Biochemist: How does a binder cover exposed hydrophobic side chains on a protein's strands while satisfying the charged groups around them? That is the problem at this site on large ribosomal subunit protein uL14 from Mesomycoplasma hyopneumoniae.

The target is: MLQELSRLNVADNTGAKIVGVIRNLGGSVKKTSNIGDIVVVSVKKAIPNGMLKEGQVVKALIVRSTYGLRRKNGTHIKFDDNAVVIIKEDGTPRGTRVFGPIAREIREKGYLKIASLAQEVL

The starting minibinder, with 63 residues in three helices, is: AEETIDIIEDIIKTDTTRDTLRDLLYILITLKTTIRKTTTTTTTTRTILRRIDRLITRIDKIL

The two are predicted to dock like this:
């Protein structure tokens, strides 16, 4: 589970590399953030001339977690890092590419555009 | 800049912890400084800076 001050890698081509979580928007005050949750983040590291700059505040969708999740069939899936995809207000990706694998739960929650940009859905 | 300000306004309208408010204040002050250093003064820039100042004042009243 991710806390509000956690740092996350960025798994898209927006130019942001590392973001810090400001707030979880996952609906419930009691809920900690995990895969499939929307968070408000600030850009901590970015490439020059990218879409996003350091200090910018945007919304992001968590697509990988080292904590992982338990699936209905009893298996548990974990990823090697904690990563997000930067999104617009409507939940579509701001970038045009998604790097690395994403959890199948992203497609299941209805983030079809993000899932279509991913090279691998686990 | 405007997207950042919009999101911060929305966060402040909800129950927000003192630690989160301090983070937002730091972000706003840093953004203000960056805009003043890197842009010439225009009508759009003045409006953005006014919105930032308003938010800083509002957060200070809460803290």
């Amino acid at each position: 589970m991710l806390q509000e001050l956690s740092r996350l890698n960025v798994a898209d081509n927006t130019g942001a590399k590392i973001v810090g979580v400001i707030r979880n928007l996952g609906g419930s005050v009691k809920k900690t953030s995990n895969i499939g949750d929307i968070v408000v983040v600030s850009v901590k590291k970015a490439i020059p001339n990218g879409m996003l700059k350091e200090g910018q505040v945007v919304k992001a969708l968590i697509v990988r977690s080292t904590y992982g999740l338990r699936r209905k069939n009893g298996t548990h899936i974990k990823f090697d890092d904690n990563a997000v995809v930067i999104i617009k207000e409507d939940g579509t990706p701001r970038g045009t590419r998604v790097f690395g694998p994403i959890a199948r739960e992203i497609r299941e929650k209805g983030y079809l555009k993000i899932a279509s940009l991913a090279q691998e859905v686990l | 800049a405007e997207e950042t300000i919009d999101i911060i306004e929305d966060i402040i309208k909800t129950d927000t912890t003192r630690d989160t408010l301090r983070d937002l204040l730091y972000i706003l002050i840093t953004l203000k400084t960056t805009i003043r250093k890197t842009t010439t003064t225009t009508t759009t820039t003045r409006t953005i800076l006014r919105r930032i100042d308003r938010l800083i004042t509002r957060i200070d009243k809460i803290l």

Structural biologist: Both the structures and the effects on binding are computed rather than measured, so either may be mistaken. Initially, binder T4, I7, I11 and I27 cover a patch formed by target V40, V57 and V58. Binder E3 pairs with target R94, and the loop after the first helix hydrogen-bonds to target R23. Each mutant is made from, and compared with, the best design so far, the template.

Biochemist: Is T16V with I62M beneficial, detrimental or neutral?

Structural biologist: Detrimental, by prediction. Valine cannot make the hydrogen bond from loop residue T16 to target R23, while I62, in the third helix, has no lasting target contact. The mutant cannot be placed reliably. I suspect the missing hydroxyl, but neither mutation is isolated.

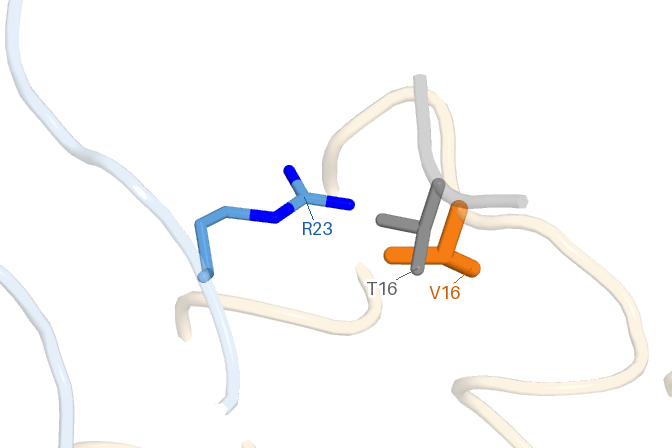
T16V beside target R23, with the old side chain gray, the new one orange and target residues blue. Throughout, dashed lines are the polar contacts of just the one model drawn; some don't hold up in repeat predictions, and the text doesn't count them.

Biochemist: Is binding enhanced by I7A with L24I?

Structural biologist: No, predicted binding is diminished, and the docking becomes uncertain. In the first helix, I7 covers target V40, V57 and V58; in the second, L24 only grazes target I22. Alanine probably leaves those valines poorly covered, though L24I may contribute.

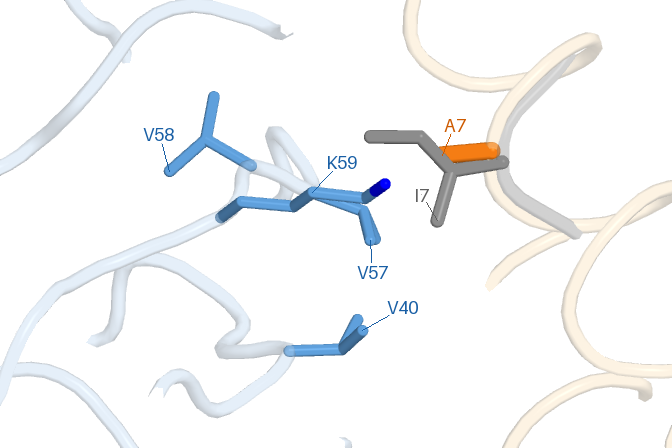
I7A overlaid on the template's pose, near target V40, V57 and V58.

Biochemist: Give me a call on T4W with D23T: keep, cut or indifferent?

Structural biologist: Cut; modelled binding worsens. T4, early in the first helix, rests against target V57 and hydrogen-bonds to its backbone, whereas second-helix D23 has no consistent partner. No dependable arrangement emerges, and tryptophan may be too bulky so near the strand.

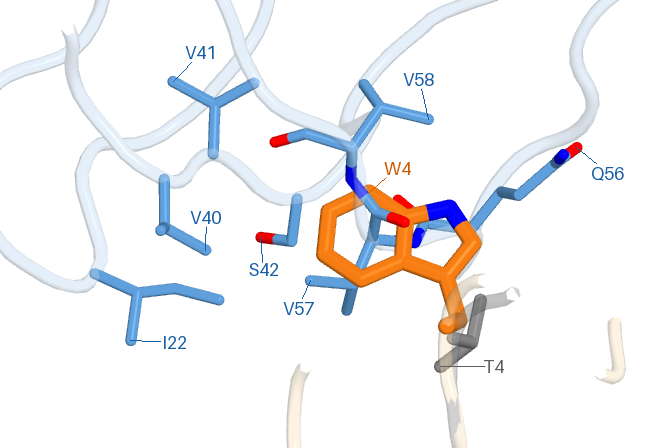
T4W overlaid on the template's pose, near target V40, Q56 and V57.

Biochemist: Which label fits I11T?

Structural biologist: Detrimental in the prediction, with no clear docking. In the first helix, I11 touches target V40 while its backbone hydrogen-bonds to target R23. Threonine has the same backbone groups, so the likely cost is lost hydrophobic surface.

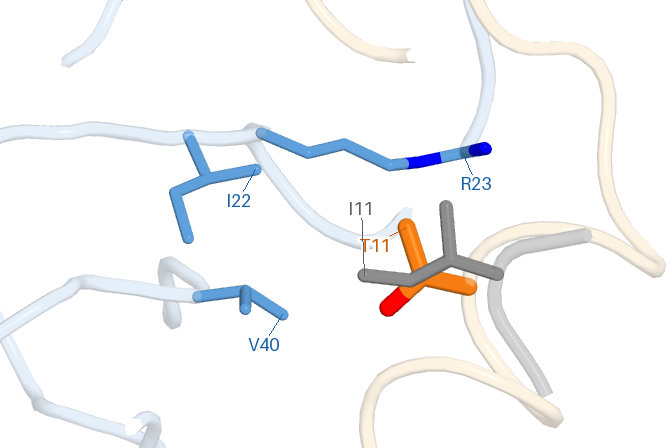
I11T with target I22, R23 and V40.

Biochemist: Does T4D with D15W enhance binding?

Structural biologist: No, it is expected to diminish it, and the placement is unresolved. Aspartate brings charge to where T4 meets the backbone of target V57. Tryptophan might disturb the loop where D15's backbone bonds to target R23. Either could be responsible.

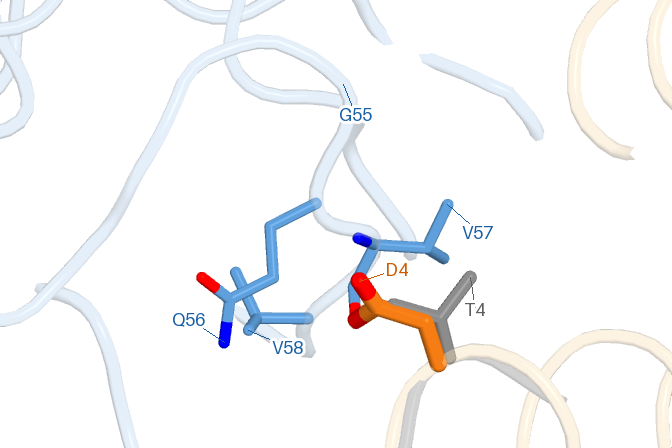
T4D overlaid on the template's pose, near target Q56 and V57.

Biochemist: Your call on T20M with D23W?

Structural biologist: Cut; computed binding worsens. Both lie in the second helix, where T20 just brushes target I22 and D23 has no regular partner. Larger side chains might crowd the interface, but without a trustworthy pose the contacts don't explain it.

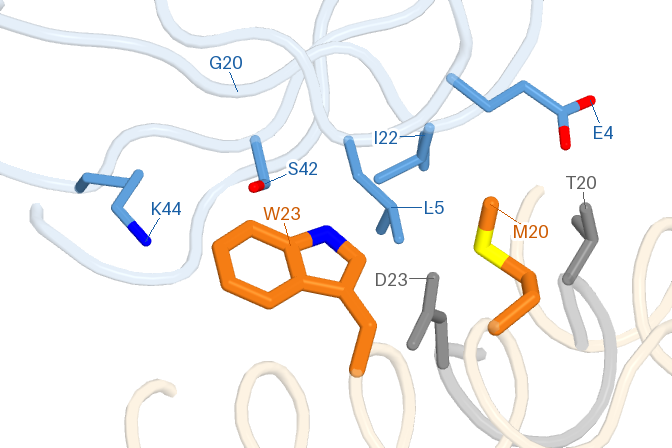
T20M and D23W with target E4, L5, I22 and K44.

Biochemist: Choose a label for I27T.

Structural biologist: Beneficial, with a large predicted gain, so this becomes the template. Second-helix I27 lies against target V57, but threonine meets target S42 and G55 as the binder shifts. Binder I8 now covers target V57, I11 reaches target I22, and D23 reaches target L5. Meanwhile I7 leaves target V40 and V58, and I11 loses its backbone bond to target R23. The smaller, polar side chain seems to allow a better overall fit.

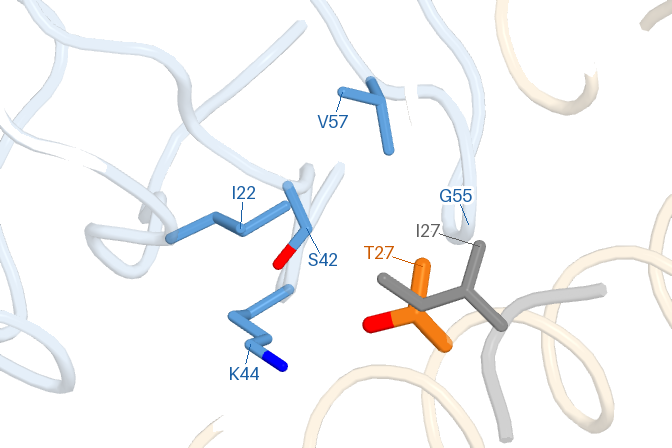
I27T with target S42, G55 and V57.

Biochemist: Is binding enhanced by T4S with I7L?

Structural biologist: Yes, enhanced in the model, and both join the template. Serine keeps threonine's contacts with target Q56 and V57, including the backbone hydrogen bond. Position 7 extends from target V57 to V58 too. Binder I11 adds target R23 and V40, and L31 adds target Q56. Leucine's shape may suit the valines better, but the credit belongs to the pair.

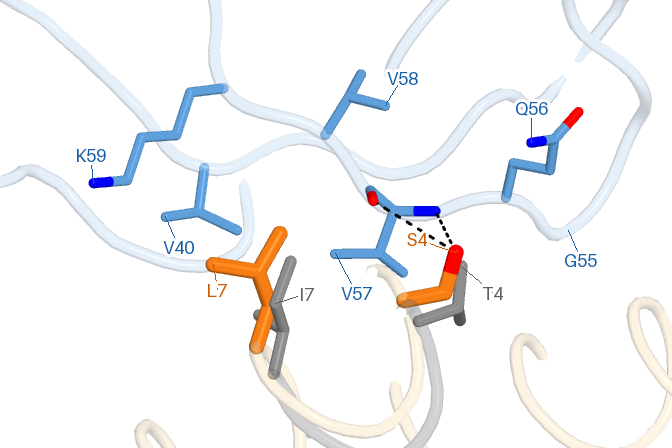
T4S and I7L with target Q56, V57 and V58.

Biochemist: Keep, cut or indifferent for T17S with T20E?

Structural biologist: Cut; predicted binding worsens sharply. Loop position 17 loses a faint contact with target E4. Position 20 trades its hydrogen bond to that glutamate for a salt bridge with target R23, and binder T27 leaves target S42 and G55. The new pairing may pull the second helix out of place.

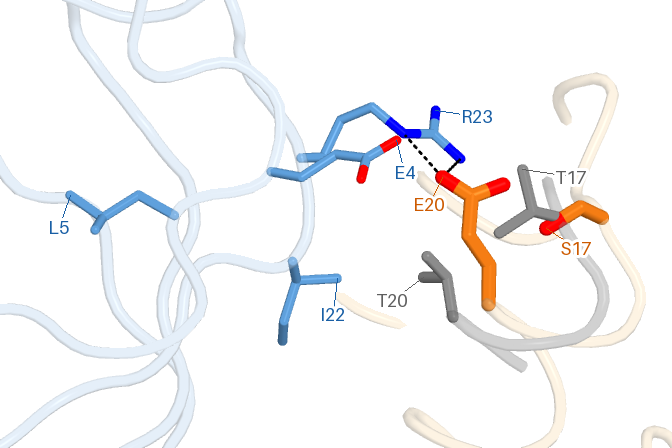
T17S and T20E with target E4 and R23.

Biochemist: How would you label E3D with T27I?

Structural biologist: Detrimental, as computed. In the first helix, the shorter aspartate hardly reaches target R94, losing the salt bridge. Position 27 keeps target S42 but exchanges G55 for I22. Both mutations plausibly cost something.

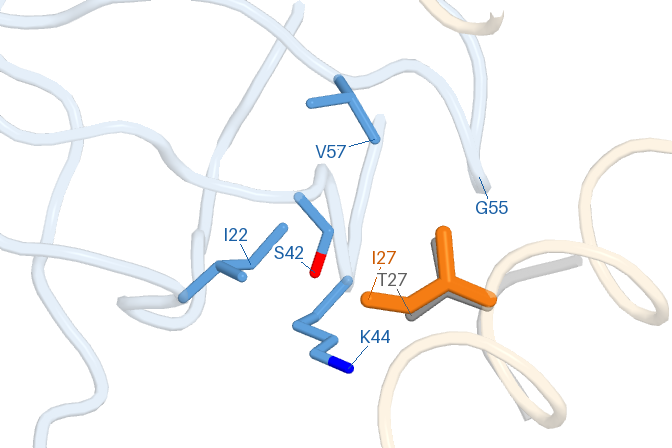
T27I with target I22, S42 and G55.

Biochemist: Does D6R with T38E enhance binding?

Structural biologist: No, predicted binding is essentially unaltered, so the template stays. First-helix position 6 has no lasting contact either way. Second-helix position 38, previously unengaged, gains a salt bridge with target K53, while binder S4 loses touch with target Q56. Competition from water may leave such a bridge worth little.

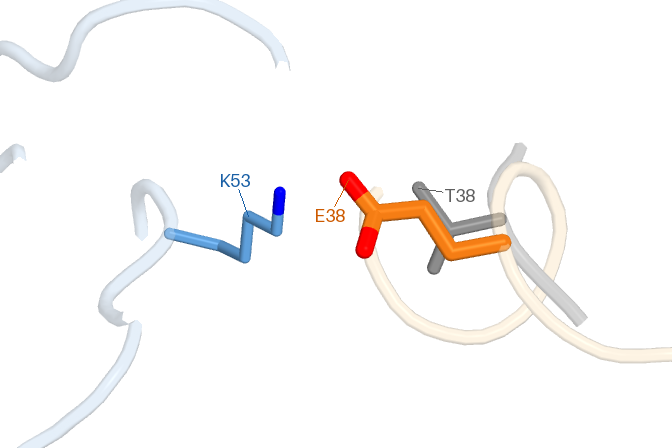
T38E with target K53.

Biochemist: What is the call on L7M with T34Q?

Structural biologist: Cut; binding is expected to worsen. Methionine keeps target V57 and V58 and adds K59. But second-helix T34 lies against target K53 and bonds to the backbone of target E54, and glutamine merely skims them. Binder I11 also loses target R23 and V40, and T27 loses target S42. The longer side chains may hold the surfaces apart.

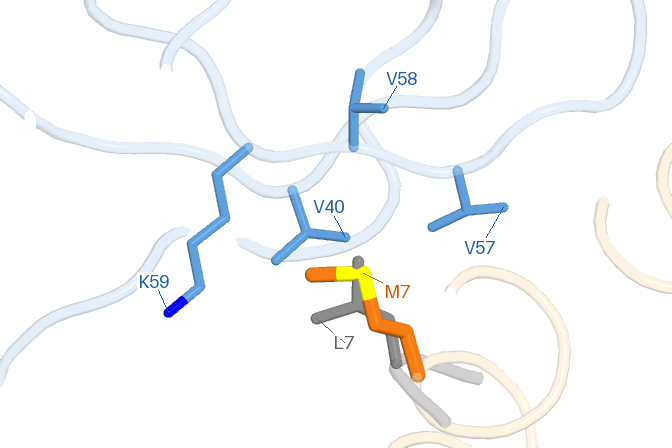
L7M with target V57, V58 and K59.

Biochemist: Beneficial, detrimental or neutral for I11R?

Structural biologist: Strongly detrimental, by prediction, with no credible docking. I11 nestles among target I22, R23 and V40. Arginine would put charge on a hydrophobic patch beside another arginine, which probably explains the loss.

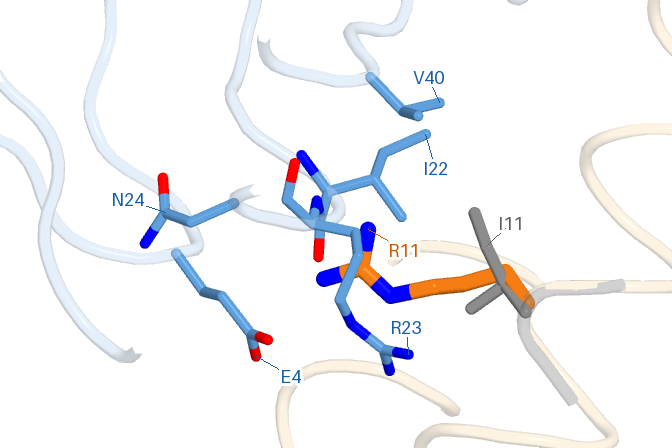
I11R overlaid on the template's pose, near target I22, R23 and V40.

Biochemist: Is binding enhanced by T20Y?

Structural biologist: No, modelled binding is greatly diminished, and no reliable placement remains. T20 hydrogen-bonds to target E4. Tyrosine also has a hydroxyl, but its ring presumably carries it too far out and crowds the site.

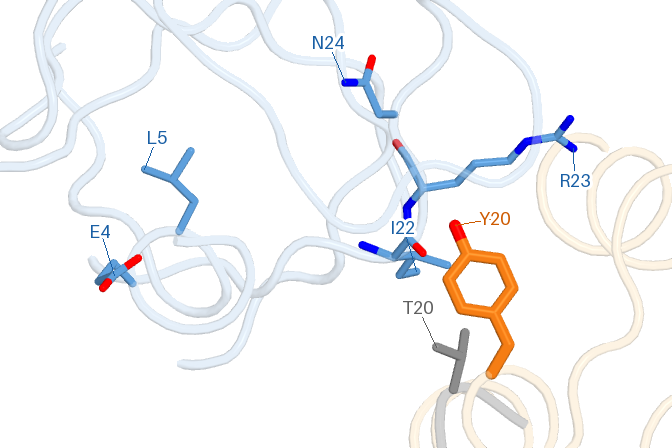
T20Y with target E4, I22 and R23.

Biochemist: Your call on T20E alone?

Structural biologist: Cut; computed binding worsens. A salt bridge to target R23 again replaces the bond to target E4, which may repel the new carboxylate. Binder T16 loses its own bond to target R23, and T27 loses target G55. The steeper fall alongside T17S suggests that mutation adds harm there.

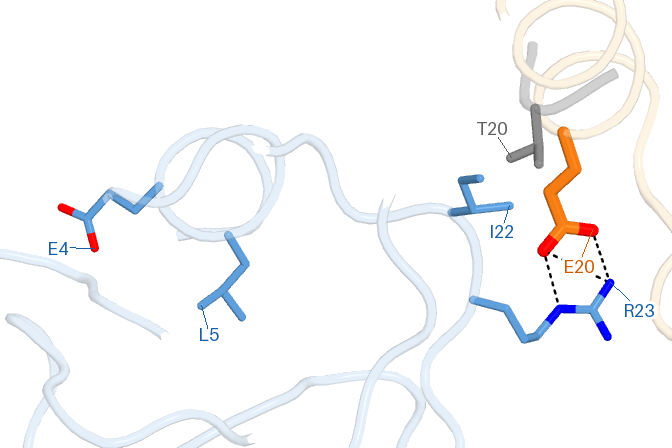
T20E with target E4 and R23.

Biochemist: Which label for L24Y with L31I?

Structural biologist: Detrimental, with a large predicted loss and an undefined pose. Along the second helix, L24 touches target I22, and L31 lies over target G55 and Q56. Either an aromatic ring or branching nearer the backbone could spoil that fit.

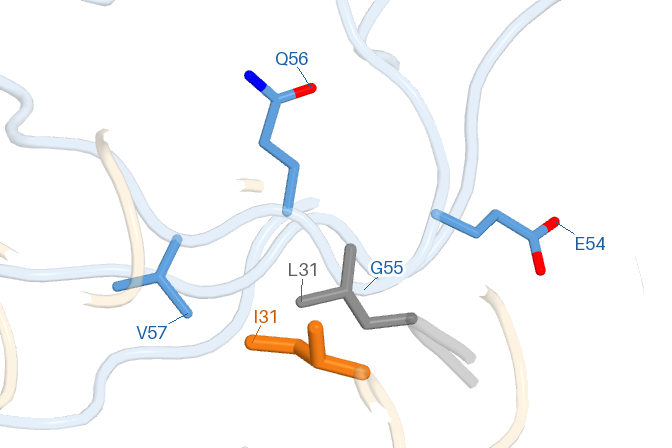
L31I with target G55 and Q56.

Biochemist: Which design is best overall?

Structural biologist: The one carrying T4S, I7L and I27T. Its interface is confidently modelled, and its predicted binding is far better than the starting design's.

Its sequence is: AEESIDLIEDIIKTDTTRDTLRDLLYTLITLKTTIRKTTTTTTTTRTILRRIDRLITRIDKIL

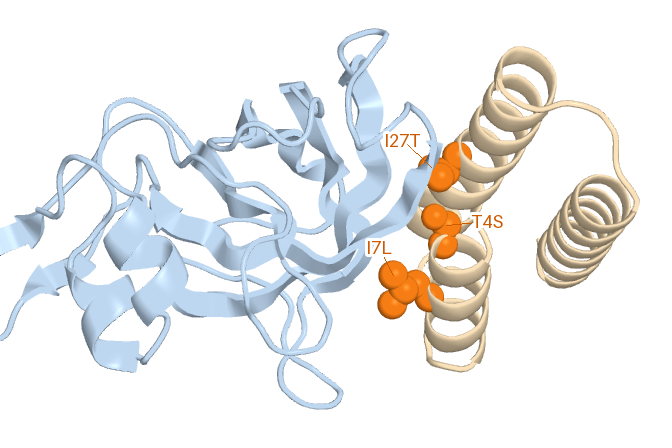
The final complex, with the target pale blue, the binder pale orange and side chains that differ from the start as orange spheres.

Biochemist: So what does this target want from a binder?

Structural biologist: The predictions favor an aliphatic centre: binder L7, I8, I11 and L24 over target I22, V40, V57 and V58, with binder L31 on target G55 and Q56. Around it they favor small hydroxyl side chains. The clearest case is binder T27 against target S42 and G55. Binder S4 and T34 bond to the target's backbone, T14 and T16 to target R23, and T20 to target E4. Acidic binder residues E3 and D23 pair with target R94 and K44, respectively.

They disfavor polarity or charge at binder position 11 and an acid or aromatic ring at 20. Paired mutations also caution, less firmly, against bulk at 4, 24 and 34 and shortening at 3 and 7. An added salt bridge is not predicted to help when it comes at the expense of existing close contacts.